Client: The target is a BLUF domain-containing protein from Comamonadaceae.

Target sequence: MLHRCSFQSADNHETMSLEELPVSQNLLCFLYHSQIAPDAPVSCVADIVKTARSFNQQHDITGMLIFDGMRFAQYIEGPEQAMEGLIARITEDPRHCQVVPMLHAQLQGVRRFARWSMAYAFVDEQEPVDELAALPAQAALQHFVQMQPMLDIA

Starting binder: SVQDEARAVAEAIERFLRQHREGAGKRPGMKLLIDYLIEMDELLDAGDIPGFRRAAARTLRQLAELAEKYRDEPLVD

This is the structural model for those sequences.
Amino acid sequence: MLHRCSFQSADNHETMSLEELPVSQNLLCFLYHSQIAPDAPVSCVADIVKTARSFNQQHDITGMLIFDGMRFAQYIEGPEQAMEGLIARITEDPRHCQVVPMLHAQLQGVRRFARWSMAYAFVDEQEPVDELAALPAQAALQHFVQMQPMLDIA
Amino acid sequence: SVQDEARAVAEAIERFLRQHREGAGKRPGMKLLIDYLIEMDELLDAGDIPGFRRAAARTLRQLAELAEKYRDEPLVD
Repeated sequence: MLHRCSFQSADNHETMSLEELPVSQNLLCFLYHSQIAPDAPVSCVADIVKTARSFNQQHDITGMLIFDGMRFAQYIEGPEQAMEGLIARITEDPRHCQVVPMLHAQLQGVRRFARWSMAYAFVDEQEPVDELAALPAQAALQHFVQMQPMLDIA
Repeated sequence: SVQDEARAVAEAIERFLRQHREGAGKRPGMKLLIDYLIEMDELLDAGDIPGFRRAAARTLRQLAELAEKYRDEPLVD
């Protein structure tokens, strides 16, 4: 639809079809895991966090990024247009590799996060990213949200 | 230069984290080092050179303390 529905406010309303229902209010959610690139210094995480805080605050994107020293896992949620652009940049970012999307869908219900933050995994007996990666999408999302009390959130 | 000082501290952090790669991001001390990198970068962006230098000195002291701690506590396998 870049179709006709956006201009008919000046037009006959009785000619609008159901296919012109507003969808611009949709929120997307995205969950993935990845590995820091072998040639990327760990200090790049600081750059990632600085950029992510600014961009996500500006574009109403909330969620959490986990780093365990080797791997990333992130859940983000927000307005569709900003999310599609961000997901593309994440997928193409050379500072990590082996990007595995686990969930990419419209957000059902309310947001799971009030803000965007970074967290560090500090549970030595367990591998939180490995546990997440072994789960199907909705179970992985539930597990990711439940990890918050066990993480050191910045 | 200040940029050379910043690079030297970042390289010291990287060397430490590389030596302790397994579990490094899972311990509170590792989070603190990454937070310090973020703080130093923000101080440089603001042009606060004295603030940057204080943060750099604190970071190097923290590295020394973490190196002492890890010498007595081997990393998780």

Consultant: Every structure and binding outcome discussed here is a computed prediction, not a measurement.

Client: What happens with binder Asp41 to Asn, in helix 2?

Consultant: The starting design has no reliable pose, so Asp41's contacts are unknown. The variant scores far above it and becomes the template for further replacements. Asn41 rests against target Lys50, though that contact doesn't explain why a neutral amide beats an acid beside a lysine.

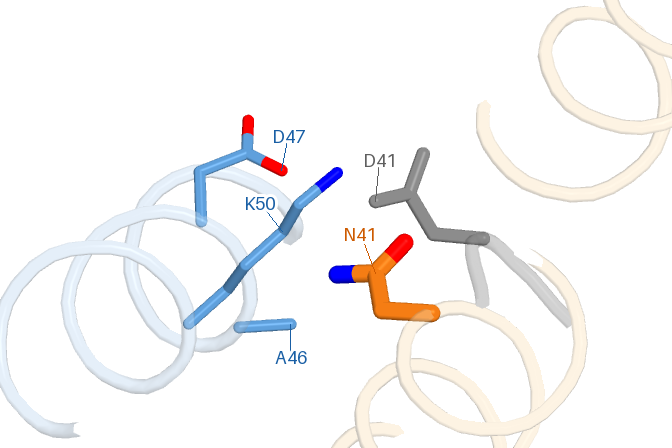
Binder Asp41 to Asn, with the old side chain gray, the new one orange, and target Ala46, Asp47 and Lys50 blue. In every panel, a dashed line is a polar contact in that particular model; some don't hold up in repeat predictions, and the text doesn't count them.

Client: And Ala24 to Pro, in the binder's loop?

Consultant: Ala24 makes no lasting target contact. The replacement is predicted to be tolerated, without gain, so the template stays. Proline makes no lasting contact either.

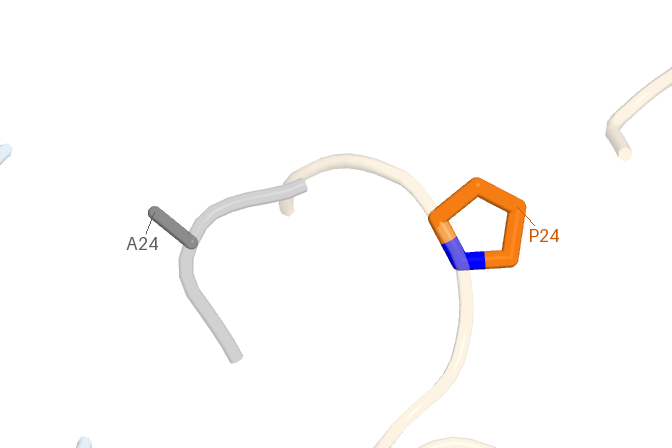
Binder Ala24 to Pro, with no target residue near enough to show.

Client: What about Ala10 to Ile in helix 1, with Met30 to Ser, Asp35 to Met and Leu37 to Asp in helix 2?

Consultant: Ala10 grazes target Ser43, which Leu37 lies against. Met30 contacts target Val42, Phe67, Gly69 and Phe122, and Asp35 hydrogen-bonds to target Tyr120. The set is expected to hurt badly. Ser30 only brushes target Val42, Met35 loses the hydrogen bonds, and Asp37 puts a charge against target Ala46. Any of these could contribute.

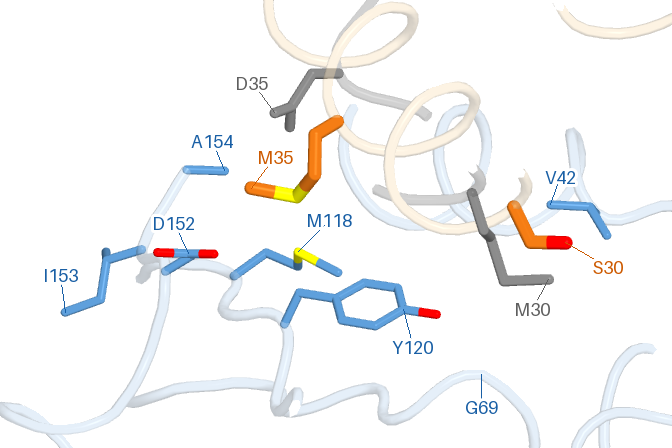
Binder Asp35 to Met and Met30 to Ser, with target Val42, Gly69 and Tyr120.

Client: How does Lys31 to His fare, in helix 2?

Consultant: Lys31 lies against target Tyr120, Phe122 and Asp152. This variant scores far below the template. Histidine hydrogen-bonds to target Asp152 but leaves both rings, and the binder shifts, pulling its Met30 off target Val42 and Gly69. The new bonds apparently cannot repay the lost packing.

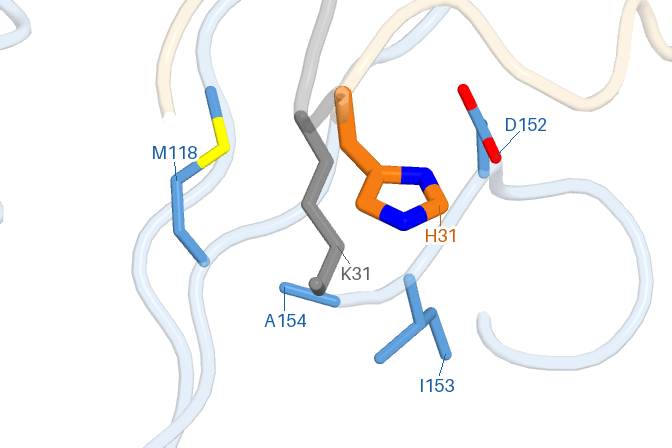
Binder Lys31 to His, with target Asp152, Ile153 and Ala154.

Client: Suppose Ile13 to Val, Lys31 to Thr, Ile34 to Leu and Asp45 to Asn come together?

Consultant: Ile13, in helix 1, has no stable contact, and Lys31 sits as before. In helix 2, Ile34 nestles among target Val42, Val45, Phe67 and Tyr120, while Asp45 forms a salt bridge with target Lys50. The combination is computed to be highly unfavorable. No reliable pose emerges, and no single replacement can be blamed.

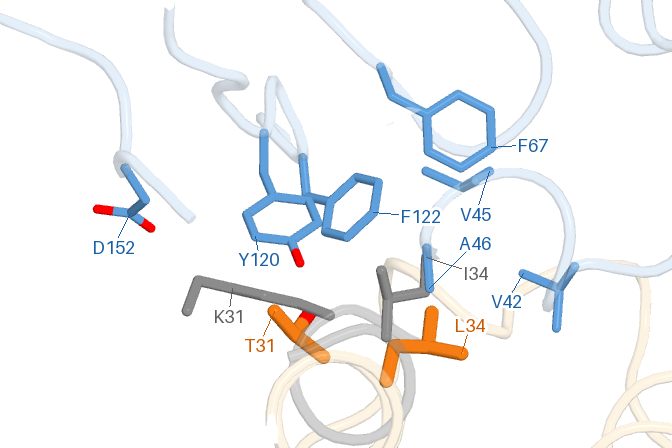
Binder Ile34 to Leu and Lys31 to Thr, overlaid on the template's pose near target Val42, Phe67 and Tyr120.

Client: What does Ile38 to Asn do?

Consultant: Ile38, in helix 2, touches target Ala46 and Val49. The replacement is expected to hurt. The binder sits differently and Asn38 finds no steady partner, probably because a polar amide suits that nonpolar patch poorly.

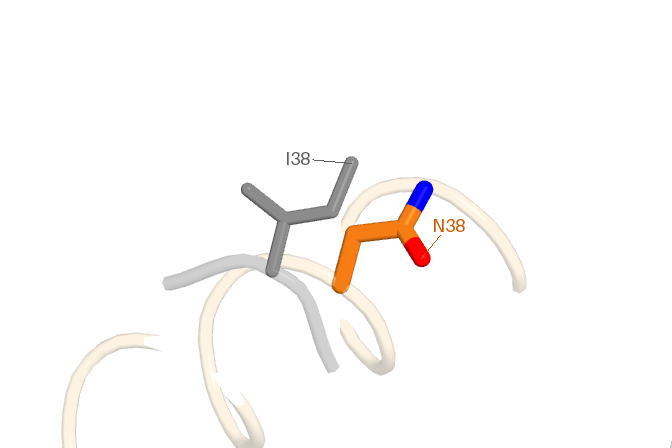
Binder Ile38 to Asn, with no target residue close enough to draw.

Client: And Glu14 to Ile, in helix 1?

Consultant: Glu14 touches target Pro41 and hydrogen-bonds to the backbone of target Val42. The change is predicted to be very damaging, leaving no dependable pose. Isoleucine's side chain cannot accept that bond, which may be the reason.

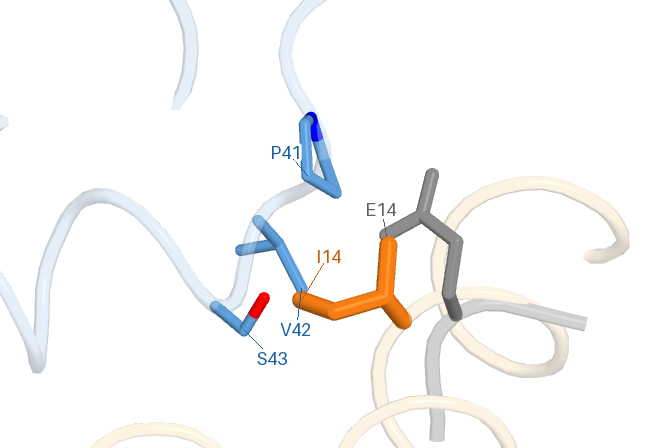
Binder Glu14 to Ile, overlaid on the template's pose beside target Pro41, Val42 and Ser43.

Client: What about Glu42 to Gln, in the binder's helix 2?

Consultant: Glu42 forms a salt bridge with target Arg53. The variant scores level with the template and is not kept. Gln42 merely grazes that arginine, suggesting the bridge adds little.

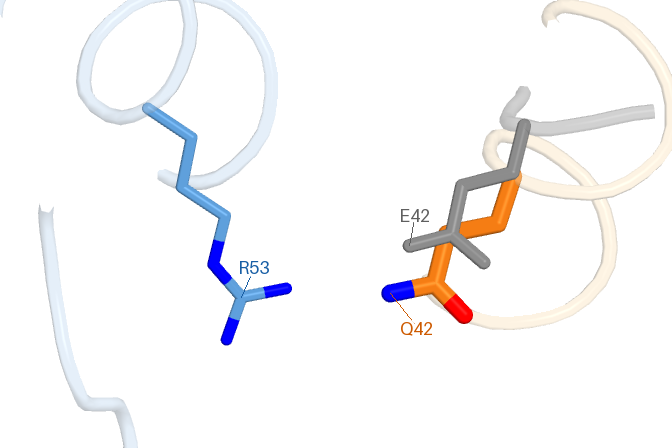
Binder Glu42 to Gln, beside target Arg53.

Client: How about Ile34 to Tyr?

Consultant: Ile34 occupies the patch of target Val42, Val45, Phe67 and Tyr120. Tyrosine is computed to be strongly unfavorable. It trades target Val42 for Phe122, and despite gains elsewhere, binder Met30 and Asn41 lose contacts. The ring is probably too bulky to let the helix settle as before.

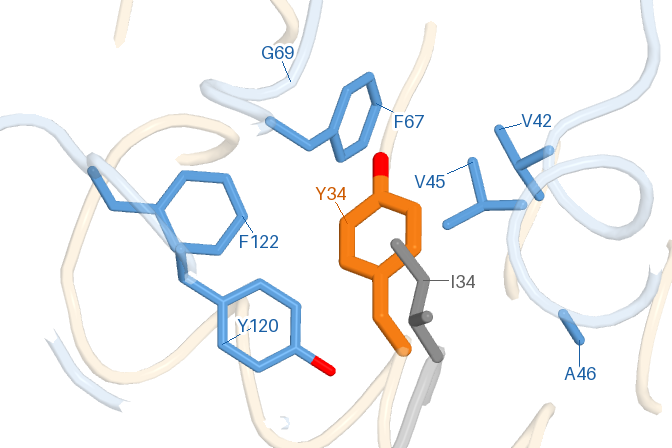
Binder Ile34 to Tyr, among target Val42, Val45, Phe67, Tyr120 and Phe122.

Client: What of Glu14 to Lys, Arg18 to Pro, Asn41 to Gly and Glu42 to Lys?

Consultant: Glu14 meets target Pro41 and Val42, Arg18 brushes target Asp39, and Asn41 and Glu42 reach target Lys50 and Arg53, respectively. This variant scores far below the template and lacks a reliable pose. Proline and glycine tend to destabilize helices, and the charge reversals could also matter.

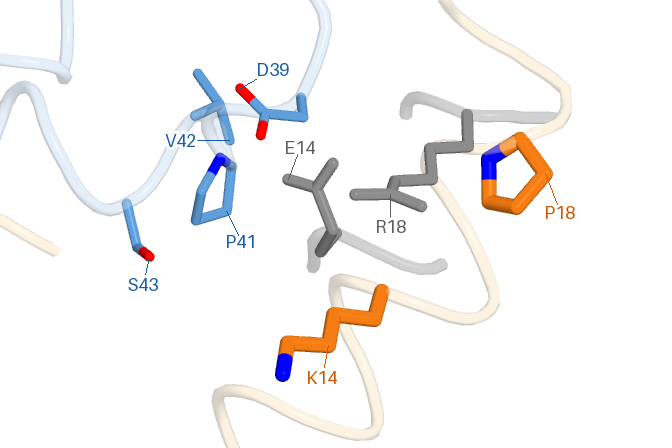
Binder Glu14 to Lys and Arg18 to Pro, overlaid on the template's pose near target Asp39, Pro41 and Val42.

Client: And Glu14 to Phe?

Consultant: Glu14 holds the backbone of target Val42. The replacement is expected to hurt greatly. Phe14 lands on target Val45, Met118 and Tyr120 in a different pose, so it may compete for the surface that helix 2 normally uses.

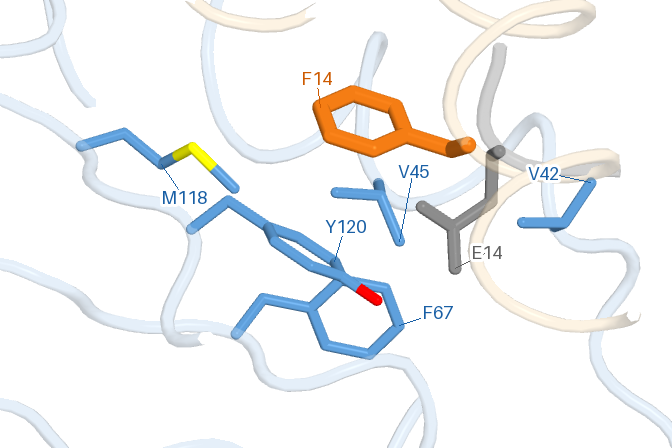
Binder Glu14 to Phe, with target Val45, Met118 and Tyr120.

Client: What follows from Glu14 to Trp, Lys26 to Tyr, Met30 to Arg and Ile34 to Trp?

Consultant: Glu14 makes that backbone bond, Lys26 skims target Val123, and Met30 and Ile34 share target Val42 and Phe67. The set is predicted to be severely damaging, with no trustworthy pose. Charge and bulk on the nonpolar patch are plausible causes, but neither is isolated.

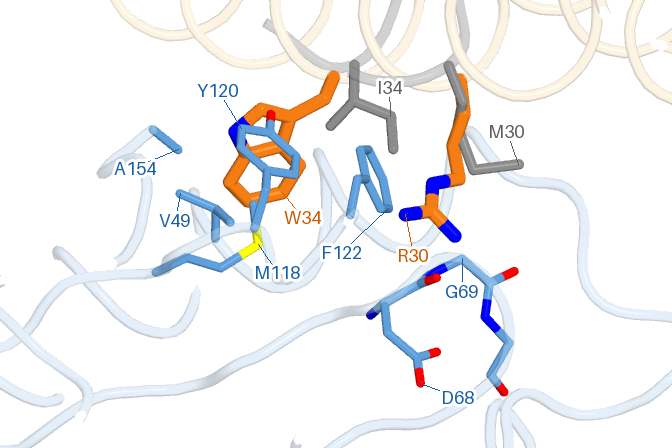
Binder Ile34 to Trp and Met30 to Arg, overlaid on the template's pose near target Gly69, Tyr120 and Phe122.

Client: How does Lys31 to Met compare?

Consultant: Lys31 spans target Tyr120, Phe122 and Asp152. Methionine scores far below it. Only the tyrosine contact remains, the pose shifts, and binder Asp35 loses a hydrogen bond to that same tyrosine. A long, flexible chain alone seems insufficient.

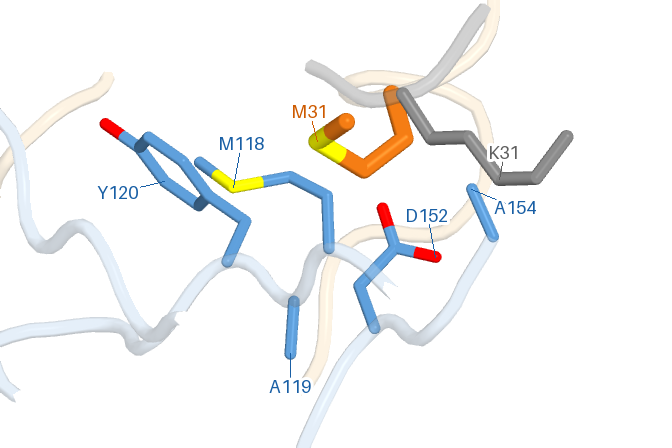
Binder Lys31 to Met, with target Met118, Tyr120 and Asp152.

Client: And Lys31 to Glu?

Consultant: Lys31 starts with the same partners. The replacement is computed to be very unfavorable, and no pose is convincing. Repulsion from target Asp152 is plausible, and a need for positive charge would fit the histidine, threonine and methionine variants too.

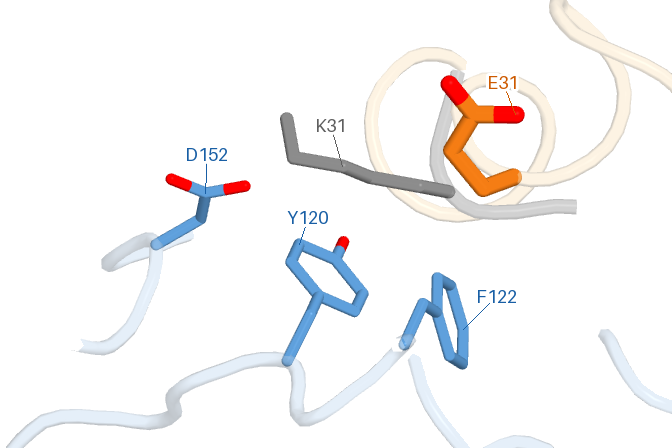
Binder Lys31 to Glu, overlaid on the template's pose beside target Tyr120, Phe122 and Asp152.

Client: What about Lys26 to Trp, early in helix 2?

Consultant: Lys26 only skims target Val123. The replacement is predicted to be advantageous, and this variant becomes the template. Trp26 rests on target Gly69 and Met70. Binder Arg27 now hydrogen-bonds to the backbone of target Asp68, lies against target Phe122 and forms a salt bridge with target Glu127. These gains apparently outweigh the contacts that binder Glu14 and Leu17 lose around target Val42.

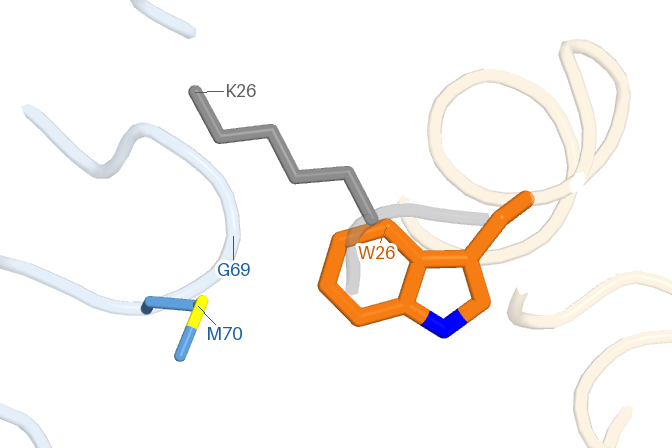
Binder Lys26 to Trp, beside target Gly69 and Met70.

Client: How do Met30 to Gln, Lys31 to Phe, Ile38 to Tyr and Asn41 to Lys fare together?

Consultant: Met30 now touches target Val42 and Gly69, and Lys31 target Tyr120 and Asp152. Ile38 covers target Ala46 and Val49, and Asn41 meets target Lys50. The variant scores far below the template. Phe31 spreads across the aromatic patch, and Gln30 and Tyr38 add hydrogen bonds, while binder Trp26, Leu37 and Glu42 lose contacts. The contacts don't readily explain so large a drop.

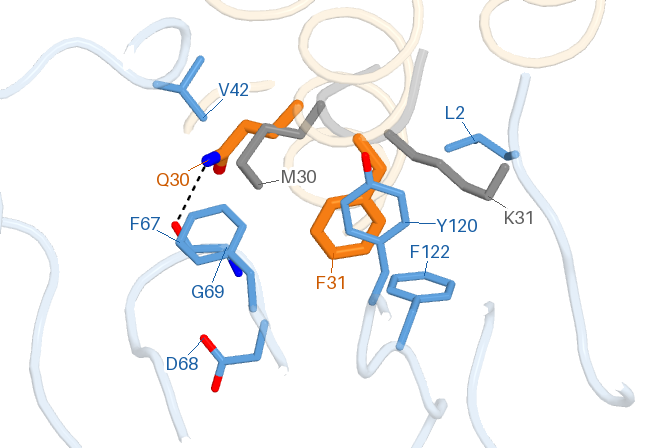
Binder Lys31 to Phe and Met30 to Gln, with target Val42, Phe67, Gly69, Tyr120 and Phe122.

Client: What does Ala24 to Pro do on this template?

Consultant: Ala24 still has no regular target partner. The replacement is again predicted to be tolerated, and the template is unchanged. Pro24 likewise stays out of the interface.

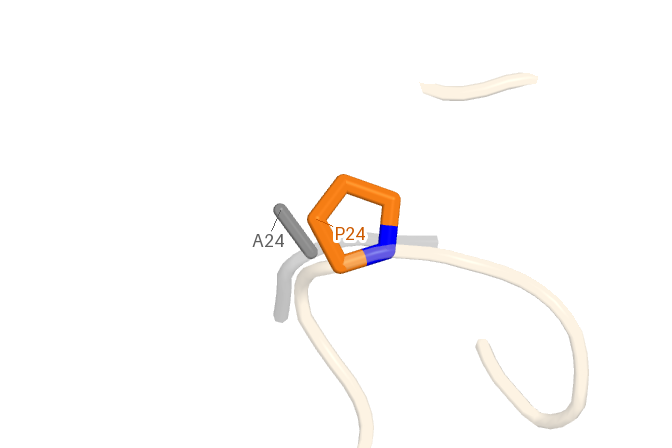
Binder Ala24 to Pro, with no target residue within drawing range.

Client: And Ala24 to Pro with Gly25 to Ala, Trp26 to Ala and Glu42 to Ile?

Consultant: Ala24 and Gly25 lack steady contacts, Trp26 lies on target Gly69 and Met70, and Glu42 pairs with target Arg53. The combination is expected to help and becomes the template. Binder positions 24 to 26 make no lasting contact, Ile42 just brushes the arginine, and Ile34 gains target Ala46. The alanines may steady the start of helix 2, but no replacement can be credited alone.

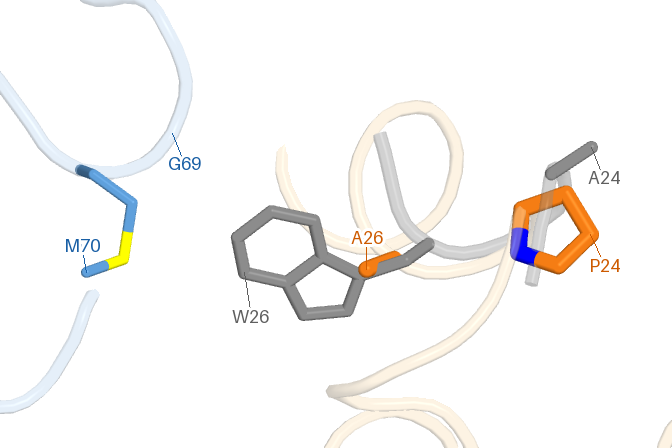
Binder Trp26 to Ala and Ala24 to Pro, with target Gly69 and Met70.

Client: What about Ile38 to Trp?

Consultant: Ile38 still covers target Ala46 and Val49. Tryptophan is predicted to be highly damaging, leaving no reliable pose. Taken with the asparagine and tyrosine variants, this suggests a site for a modestly sized nonpolar side chain.

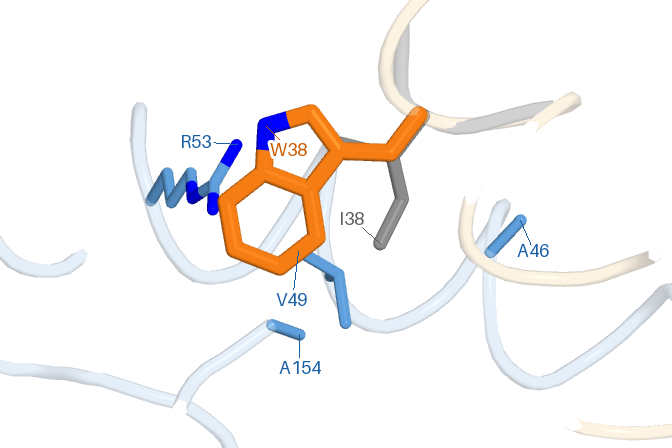
Binder Ile38 to Trp, overlaid on the template's pose near target Ala46, Val49 and Arg53.

Client: Which design comes out best overall?

Consultant: The one carrying Ala24 to Pro, Gly25 to Ala, Lys26 to Ala, Asp41 to Asn and Glu42 to Ile. It scores far above the start, with a confidently predicted interface.

Its sequence: SVQDEARAVAEAIERFLRQHREGPAARPGMKLLIDYLIEMNILLDAGDIPGFRRAAARTLRQLAELAEKYRDEPLVD

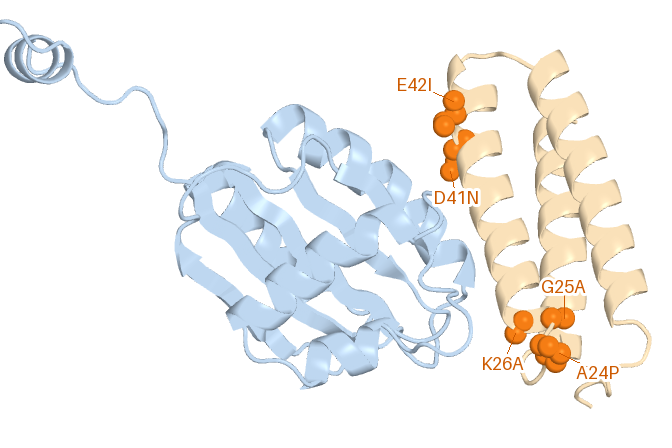
The final complex, with the target pale blue, the binder pale orange and side chains that differ from the start as orange spheres.

Client: So what does this target want from a binder?

Consultant: The predictions favor an interface carried by helix 2, with a nonpolar center. Binder Met30 covers target Val42 and Gly69, and Ile34 fits among target Val42, Val45, Ala46, Phe67 and Tyr120. Binder Leu37 and Ile38 continue across target Ser43, Ala46 and Val49.

Around that center they favor polar side chains. Binder Arg27 pairs with target Glu127, a long, positive Lys31 lies by target Tyr120, Phe122 and Asp152, and binder Asp35 hydrogen-bonds to that tyrosine. Neutral Asn41 and acidic Asp45 meet target Lys50. Binder positions 24, 26 and 42 look more forgiving.

On the binder, the predictions argue against large rings at 34 or 38, a polar residue at 38, aspartate at 41 and giving up Lys31. Replacing Glu14 is also disfavored wherever it holds the target's backbone.